Shaping a nanobody against a Bacillales N-acetyltransferase

The target was an N-acetyltransferase from Bacillales, or possibly one domain of it. The site was a stretch of beta strands with neighbouring loops and helix, offering exposed backbone, hydrophobic patches and scattered charges. Every structure and binding effect here came from computation rather than measurement.

Target sequence: MEIKQTVNKFYVGEESQPSAEITFVPAGDQRFIIDHTFVSDDLRGQGMGLQLVERVVQHAREQGKMIVPLCPFAKKTIDQHQHLQDVLVK

Starting nanobody: QVQLQESGGGLVQAGGSLRLSCAASGSISSFNSMGWYRQAPGKEREFVAAILSDGSTEYADSVKGRFTISRDNAKNTVYLQMNSLKPEDTAVYYCAVAAGSEYIKRYWGQGTQVTVSS

The predicted pose of the binder on its target:
């Protein structure tokens, strides 16, 4: 599955009706907020949710920014994977 | 479904204050988060503030210390007290709420205009 990117989201499938997506929005110059994660039933059990969170974490590293995970899935995912926690705002 | 009703926007001079309210109604009455985003003409929508179900809050750096978010769970209403307003705070302010356990769904208000004159 190819993960595609727009300005404020990573997604799989059609941009207007993605099969999976994660969105993030700026919260100033130093942070952005993960505020939405969706994975369709077709893609469940394939690690797609984790892959999307990993892509946002990689994007944050490249931009020199930190992440606030408002989305419960993103929060849980980062909490469970220590290698993703370098970008977490605490 | 959720319906969001925003109020409290308007025109104010720099240094002034406004208080936004957003009441949620409909079949969903429990929210993981309630918050505010804003969008100025020709710019991307940006995060302003959110309050989570556990009472914790997050603010954009540009509004920290000037804006205060609060919620009344009994009324499913979120408030944004905006003090020390600046012309750069001028935008349409959107209420947003999120519900769900594993994958959240966001619901958006129609927006209320806030204009800060110098």
């Amino acid at each position: 599955m190819e993960i595609k990117q727009t300005v404020n989201k990573f997604y799989v499938g059609e941009e207007s009706q993605p099969s999976a997506e994660i969105t993030f929005v700026p919260a100033g110059d130093q942070r952005f907020i993960i505020d939405h994660t969706f994975v369709s039933d077709d893609l469940r059990g394939q690690g797609m949710g984790l892959q999307l969170v990993e892509r946002v974490v990689q994007h944050a590293r490249e931009q020199g920014k930190m992440i606030v995970p408002l989305c419960p899935f993103a929060k849980k995912t980062i909490d469970q994977h220590q290698h993703l926690q370098d970008v977490l705002v605490k | 479904q959720v319906q969001l009703q925003e109020s409290g926007g308007g025109l104010v001079q720099a240094g002034g204050s406004l208080r936004l309210s957003c009441a949620a109604s409909g079949s969903i009455s429990s929210f993981n988060s309630m918050g505010w985003y804003r969008q100025a003409p020709g710019k991307e929508r940006e995060f302003v503030a959110a309050i989570l179900s556990d009472g914790s809050t997050e603010y954009a750096d540009s509004v920290k210390g000037r804006f205060t978010i609060s919620r009344d769970n009994a009324k499913n209403t979120v408030y944004l007290q905006m003090n020390s307003l600046k012309p750069e705070d001028t935008a349409v302010y959107y209420c947003a709420v999120a519900a769900g356990s594993e994958y959240i769904k966001r619901y958006w208000g129609q927006g209320t205009q806030v204009t800060v004159s110098s």

Numbering ran sequentially along each chain, not by an antibody scheme. Each trial mutated the binder and was compared with the reference, the best design so far.

1. We began in the third binding loop, CDR3, with p.Glu102Pro, p.Ile104Thr and p.Lys105Arg. Glu102 had formed a salt bridge with target Arg44, Ile104 had met target His36 and Pro72, and Lys105 had no steady partner. The trio was predicted to improve binding greatly and became the reference. Pro102 packed against target Phe73 and hydrogen-bonded to it backbone to backbone, while Thr104 bonded to target His36 and the Thr37 backbone. These links probably outweighed the lost salt bridge, though no single mutation could take the credit.

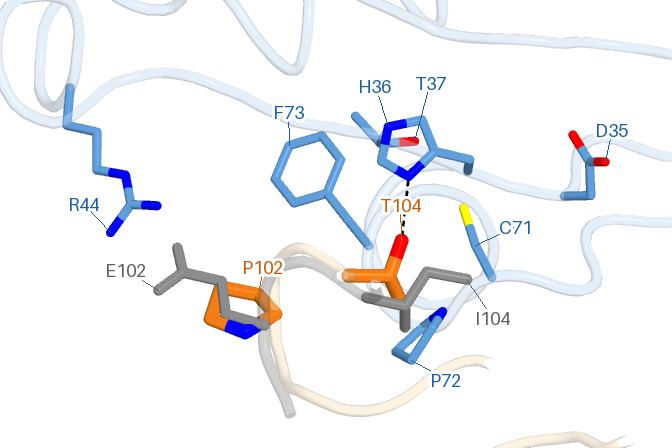
Mutations p.Ile104Thr and p.Glu102Pro near target His36, Thr37 and Phe73, with old side chains gray, new ones orange and target residues blue. Only one of the repeated predictions is pictured each time, with dashes for its possible hydrogen bonds; the discussion ignores those that don't recur across predictions.

2. Next came p.Leu52Lys, at a CDR2 residue resting on target Leu70, and p.Thr104His, at the threonine bonded to target His36 and Thr37. Predicted binding was impaired. Lys52 still reached Leu70, but the backbone bonds to target Thr37 and Phe73 disappeared, suggesting that the bulkier histidine unsettled the loop.

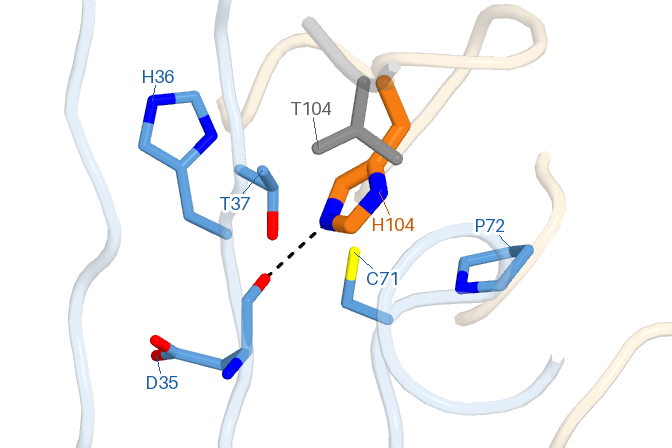
Mutation p.Thr104His beside target His36, Thr37 and Pro72.

3. This trial combined p.Leu52Tyr, p.Ser101Tyr, p.Tyr103Leu and p.Arg106Leu. Leu52 had touched target Leu70, and Ser101 had grazed Pro72. Tyr103 had nestled among target Thr37, Phe38, Val39, Arg44 and Phe73, while Arg106 paired with Asp35. The set was predicted to impair binding severely. No reliable pose emerged, though losing both a ring and a salt bridge was a plausible cause.

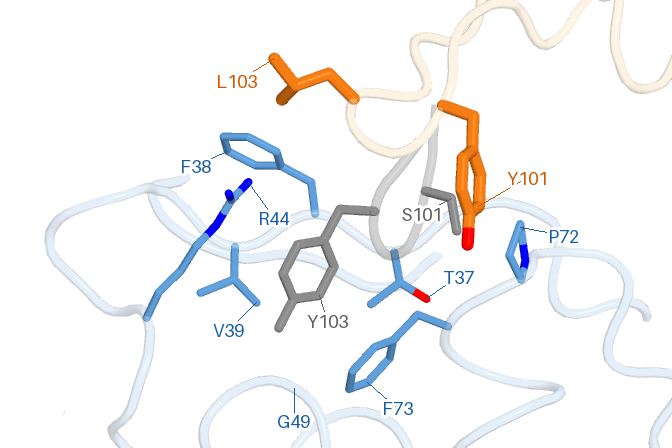
Mutations p.Tyr103Leu and p.Ser101Tyr, laid onto the earlier pose, near target Phe38, Pro72 and Phe73.

4. With p.Ser101Thr and p.Tyr103Phe, we revisited the light touch on target Pro72 and the ring beside target Phe38. Predicted binding was essentially unchanged, so the reference stayed. Thr101 packed against Pro72, and Phe103 kept all the tyrosine's partners, implying that the ring mattered more than its hydroxyl.

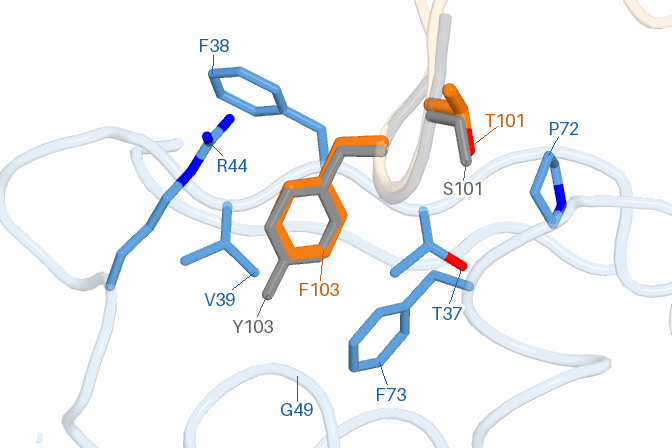
Mutations p.Tyr103Phe and p.Ser101Thr near target Phe38, Val39 and Pro72.

5. Then came p.Ala50Val, p.Leu52Ile, p.Tyr59Ser and p.Ser101Arg. Ala50 and Leu52 had both contacted target Leu70, Tyr59 had a backbone-mediated bond to target Arg31, and Ser101 had skimmed Pro72. Together they were predicted to impair binding sharply. The complex could not be placed with confidence, leaving no contacts to explain why.

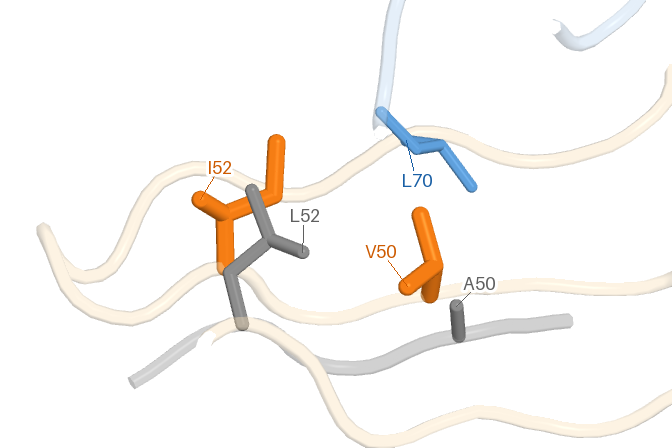
Mutations p.Ala50Val and p.Leu52Ile beside target Leu70.

6. Mutations p.Gly100Asn and p.Pro102Thr replaced a glycine brushing target Pro72 and the proline bonded to target Phe73. The pair was predicted to impair binding. Thr102 stayed against Phe73 without the backbone bond, and Asn100 found no steady partner. Since glycine and proline both shape turns, the loop's geometry may have suffered.

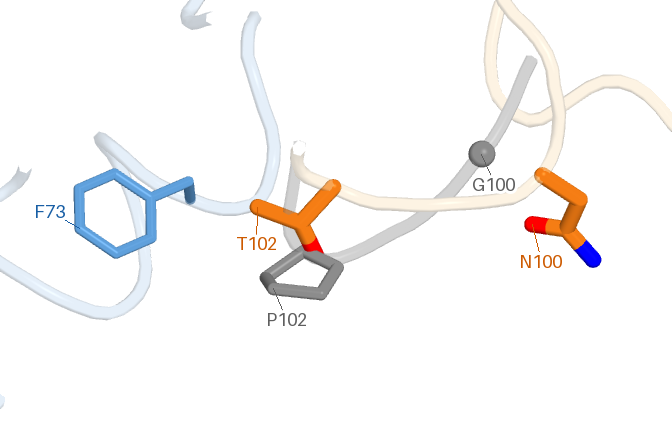
Mutations p.Pro102Thr and p.Gly100Asn near target Phe73.

7. Here p.Asn32Ala altered a CDR1 residue at the edge of target Pro72, and p.Tyr103Leu replaced the well-surrounded ring. A large impairment of binding was predicted. Ala32 packed against Pro72, but Leu103 lost target Phe38 and Arg44, and binder Thr104 lost its bond to His36. Leucine probably could not fill the space of a broad, flat ring.

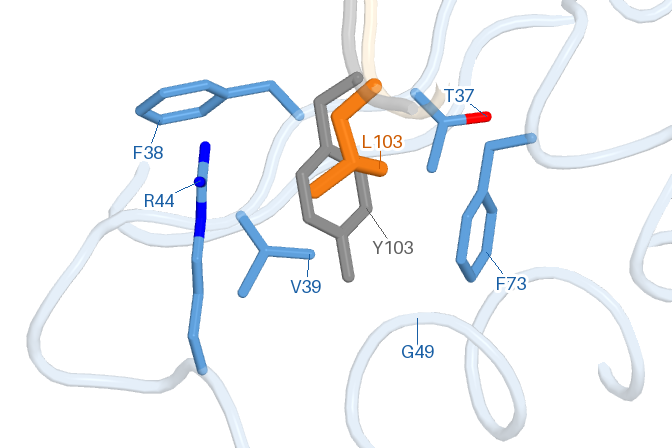
Mutation p.Tyr103Leu among target Thr37, Phe38, Val39, Arg44 and Phe73.

8. We moved to p.Phe31Ile and p.Glu58Ala. Binder Phe31 had no steady partner, whereas Glu58 had paired with target Arg31 and leaned on Val68. These were predicted to impair binding greatly. Ile31 remained unengaged, Ala58 reached only target Leu70, and several framework contacts with target Pro26 and Ala27 vanished. The salt bridge had likely helped anchor that side.

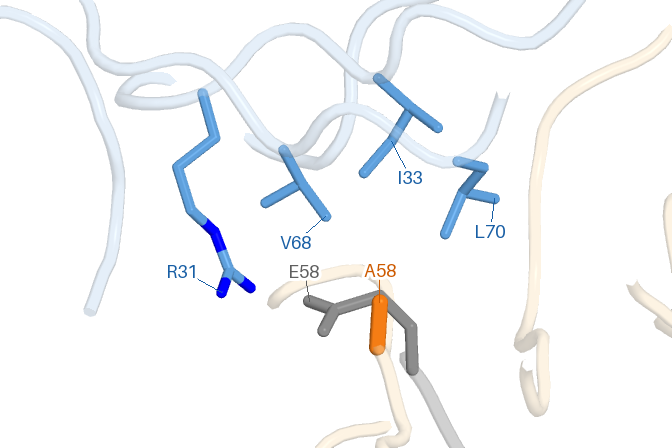
Mutation p.Glu58Ala near target Arg31, Val68 and Leu70.

9. Mutations p.Asn32Val, p.Glu58Asp and p.Thr104Arg changed the slight contact with target Pro72, the bridge to target Arg31 and the bonds to target His36 and Thr37. Predicted binding was badly impaired, and no dependable pose was found. Aspartate may have been too short, or arginine too large.

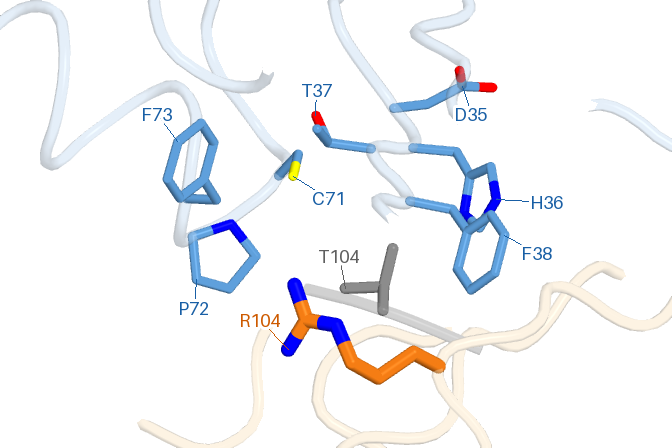
Mutation p.Thr104Arg near target His36, Thr37 and Pro72.

10. In p.Tyr103Met and p.Thr104Leu, we changed the neighbours that had gripped target His36 through Val39. This was predicted to impair binding heavily. The pose was uncertain, but hydrophobic bulk alone apparently could not replace a ring and a small polar side chain.

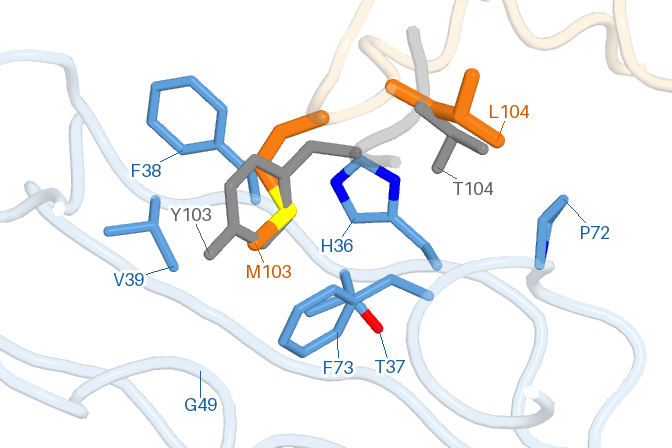
Mutations p.Tyr103Met and p.Thr104Leu beside target His36 through Val39.

11. Next, p.Pro102Asp and p.Thr104Pro replaced the residues bonded to the backbones of target Phe73 and Thr37. The prediction was for impaired binding. Asp102 only grazed Phe73, and Pro104 kept just its packing on target Pro72. Proline lacks both a hydroxyl and a backbone NH, which probably explained the lost bonds at 104.

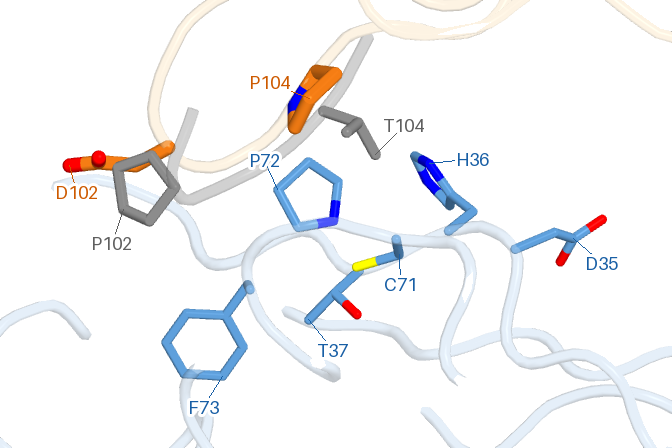
Mutations p.Thr104Pro and p.Pro102Asp near target Thr37, Pro72 and Phe73.

12. Mutations p.Tyr103Glu and p.Arg106Thr exchanged the ring beside target Phe38 and the arginine paired with target Asp35. They were predicted to impair binding greatly. The nanobody shifted, Glu103 retained only Phe38, and Thr106 bonded to the Asp35 backbone. A charge probably suited the largely hydrophobic pocket poorly, and the salt bridge was gone too.

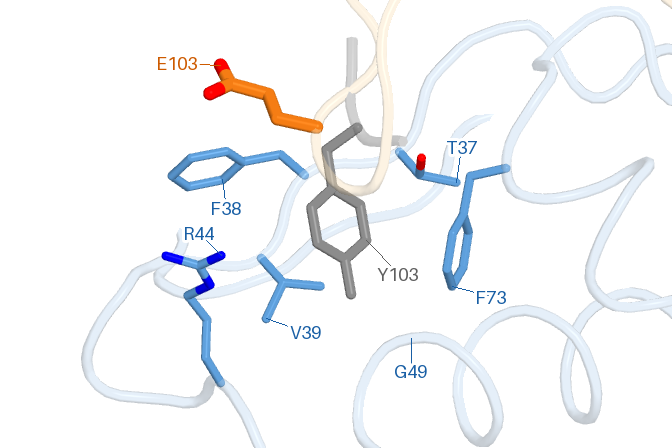
Mutation p.Tyr103Glu among target Phe38, Val39 and Phe73.

13. We then tried p.Ala98Asn and p.Ala99Thr, at two CDR3 alanines without steady target contacts. The pair was predicted to improve binding and became the reference. Asn98 hydrogen-bonded to the backbone of target Asp35, while Thr99 stayed unengaged. Binder Thr104 gained another bond to target Thr37, and Ser101 settled against Pro72. The added polar links likely fastened the loop to the strand.

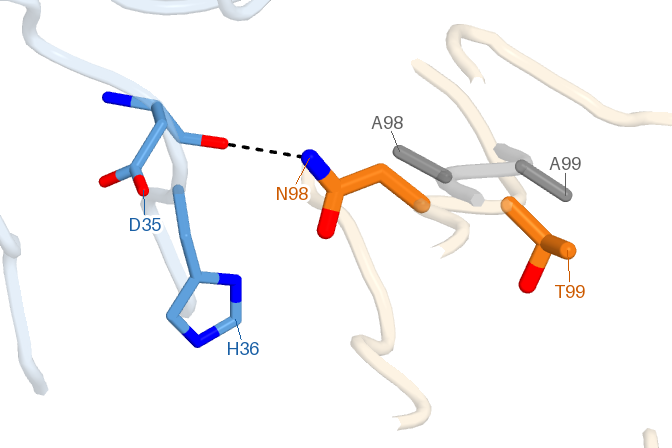
Mutations p.Ala98Asn and p.Ala99Thr near target Asp35 and His36.

14. Mutations p.Asn32Ser, p.Leu52Phe and p.Pro102Asn altered residues lying against target Pro72, Leu70 and Phe73, respectively. Binding was predicted to be strongly impaired. Yet all three contacts survived, and Phe52 added target Ile33 and Asp35. Binder Glu58 left target Val68 and Ser101 left Pro72, but the contacts did not explain so large a drop.

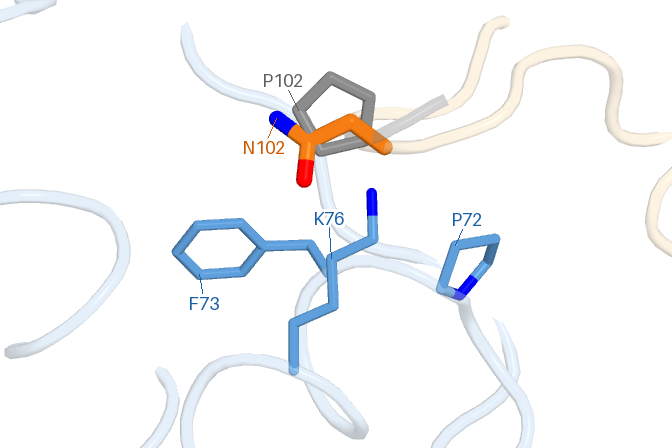
Mutation p.Pro102Asn near target Pro72, Phe73 and Lys76.

15. This trial joined p.Ser33Phe, p.Met34Ser, p.Leu52Ile and p.Pro102Phe. Ser33 had grazed target Leu70, Met34 had no steady partner, Leu52 had rested on Leu70, and Pro102 on target Phe73. The combination was predicted to improve binding and was carried forward. Phe33 covered target Asp35 and Leu70, Ile52 kept Leu70, Ser34 stayed unengaged, and Phe102 retained only the backbone bond. Binder Arg106 also gained a bond to the Asp35 backbone. Fuller burial of Leu70 plausibly helped, though no mutation was tested alone.

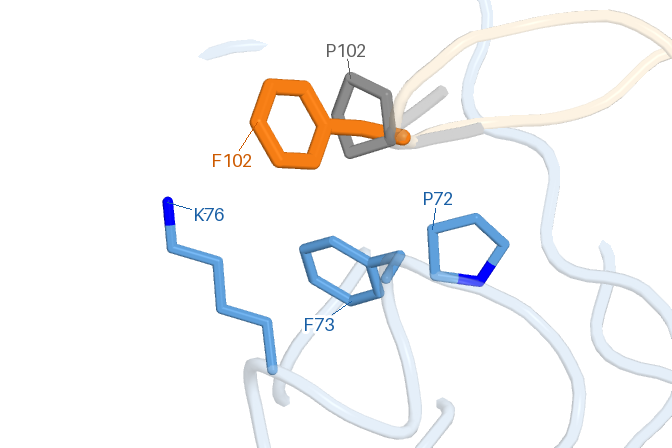
Mutation p.Pro102Phe near target Pro72, Phe73 and Lys76.

16. Then came p.Tyr59Lys, p.Ser101Arg, p.Phe102Tyr and p.Arg105Pro, at residues that had met target Arg31, Pro72, Phe73 and Phe38, respectively. A severe impairment of binding was predicted, with no trustworthy pose. Proline might have distorted the loop, or the new positive charges might have clashed with target arginines.

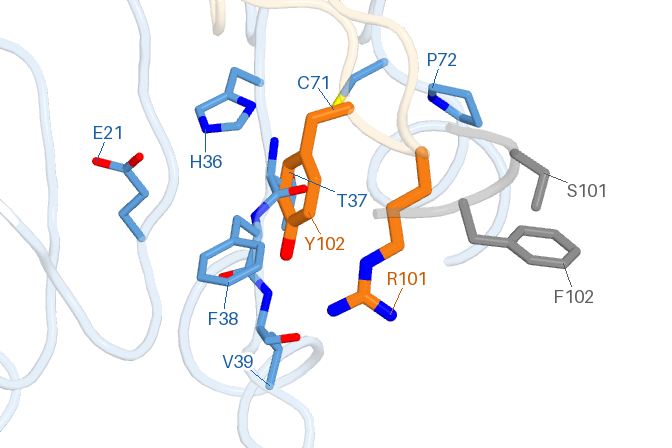
Mutations p.Phe102Tyr and p.Ser101Arg, laid onto the earlier pose, near target His36, Phe38 and Pro72.

17. Mutations p.Ile52Ala, p.Asn98Ser, p.Phe102Val and p.Arg105Thr replaced the partners of target Leu70, Asp35, Phe73 and Phe38, in that order. They were predicted to impair binding. Val102 preserved the backbone bond, but Ala52 and Thr105 lost their partners and Ser98 scarcely reached Asp35. These side chains were probably too short.

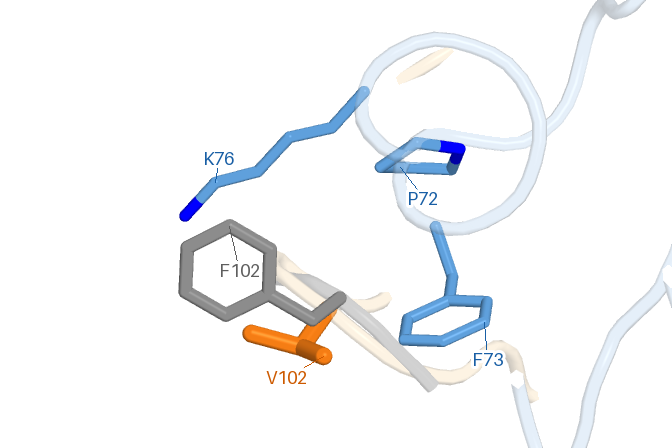
Mutation p.Phe102Val near target Pro72, Phe73 and Lys76.

18. With p.Phe33Ser, p.Asn98Thr and p.Phe102Glu, we changed the ring over target Leu70 and the bonds to target Asp35 and Phe73. Predicted binding was impaired. Glu102 both bonded to and packed against Phe73, but Ser33 lost contact, and neither Thr98 nor binder Arg106 bonded to the Asp35 backbone. The cost therefore seemed to lie around Asp35 and Leu70.

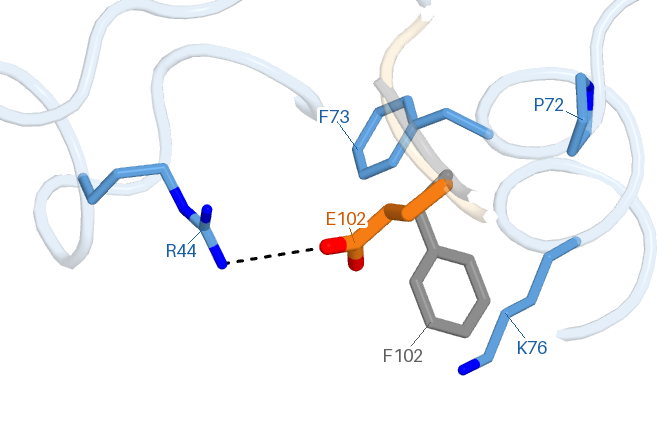
Mutation p.Phe102Glu near target Arg44, Phe73 and Lys76.

19. Mutations p.Glu58Ile, p.Ser101Asn and p.Phe102Trp altered the bridge to target Arg31, the light touch on target Pro72 and the residue bonded to target Phe73. These were predicted to impair binding greatly. Trp102 added packing on Phe73 and Lys76, and Asn101 still grazed Pro72, but Ile58 kept only target Leu70. As in trial 8, the missing salt bridge was the likeliest cause.

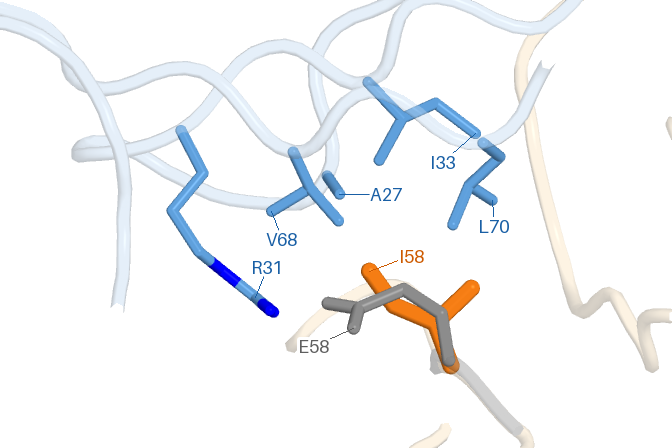
Mutation p.Glu58Ile near target Arg31, Val68 and Leu70.

The best design overall came from trial 15 and included the mutations of trials 1 and 13. It was predicted to bind far better than the starting nanobody, with a confidently modelled interface.

Final sequence: QVQLQESGGGLVQAGGSLRLSCAASGSISSFNFSGWYRQAPGKEREFVAAIISDGSTEYADSVKGRFTISRDNAKNTVYLQMNSLKPEDTAVYYCAVNTGSFYTRRYWGQGTQVTVSS

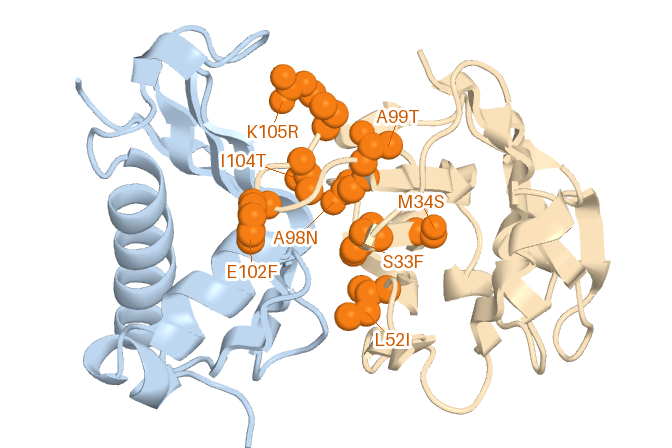
The final complex, with the target pale blue, the binder pale orange and side chains differing from the start as orange spheres.

So what did this target want? The predictions favored a CDR3 fastened along target Asp35 to Thr37 by binder Asn98, a small polar Thr104 and a positive Arg106. They favored an aromatic ring, tyrosine or phenylalanine, at binder position 103, among target Phe38, Val39 and Phe73. Position 102 could bond to the Phe73 backbone with many side chains, although that bond alone never guaranteed a gain.

Elsewhere, the predictions favored hydrophobic cover for target Leu70 from binder Phe33 and Ile52, and a glutamate at 58 facing target Arg31. The unmutated framework supported these, with binder Tyr37 and Phe47 against target Val25, and Asp61 also pairing with Arg31. With the caution that mutations always came in groups, the things to avoid were removing the ring at 103, putting bulk or proline at 104, and shortening or neutralizing Glu58.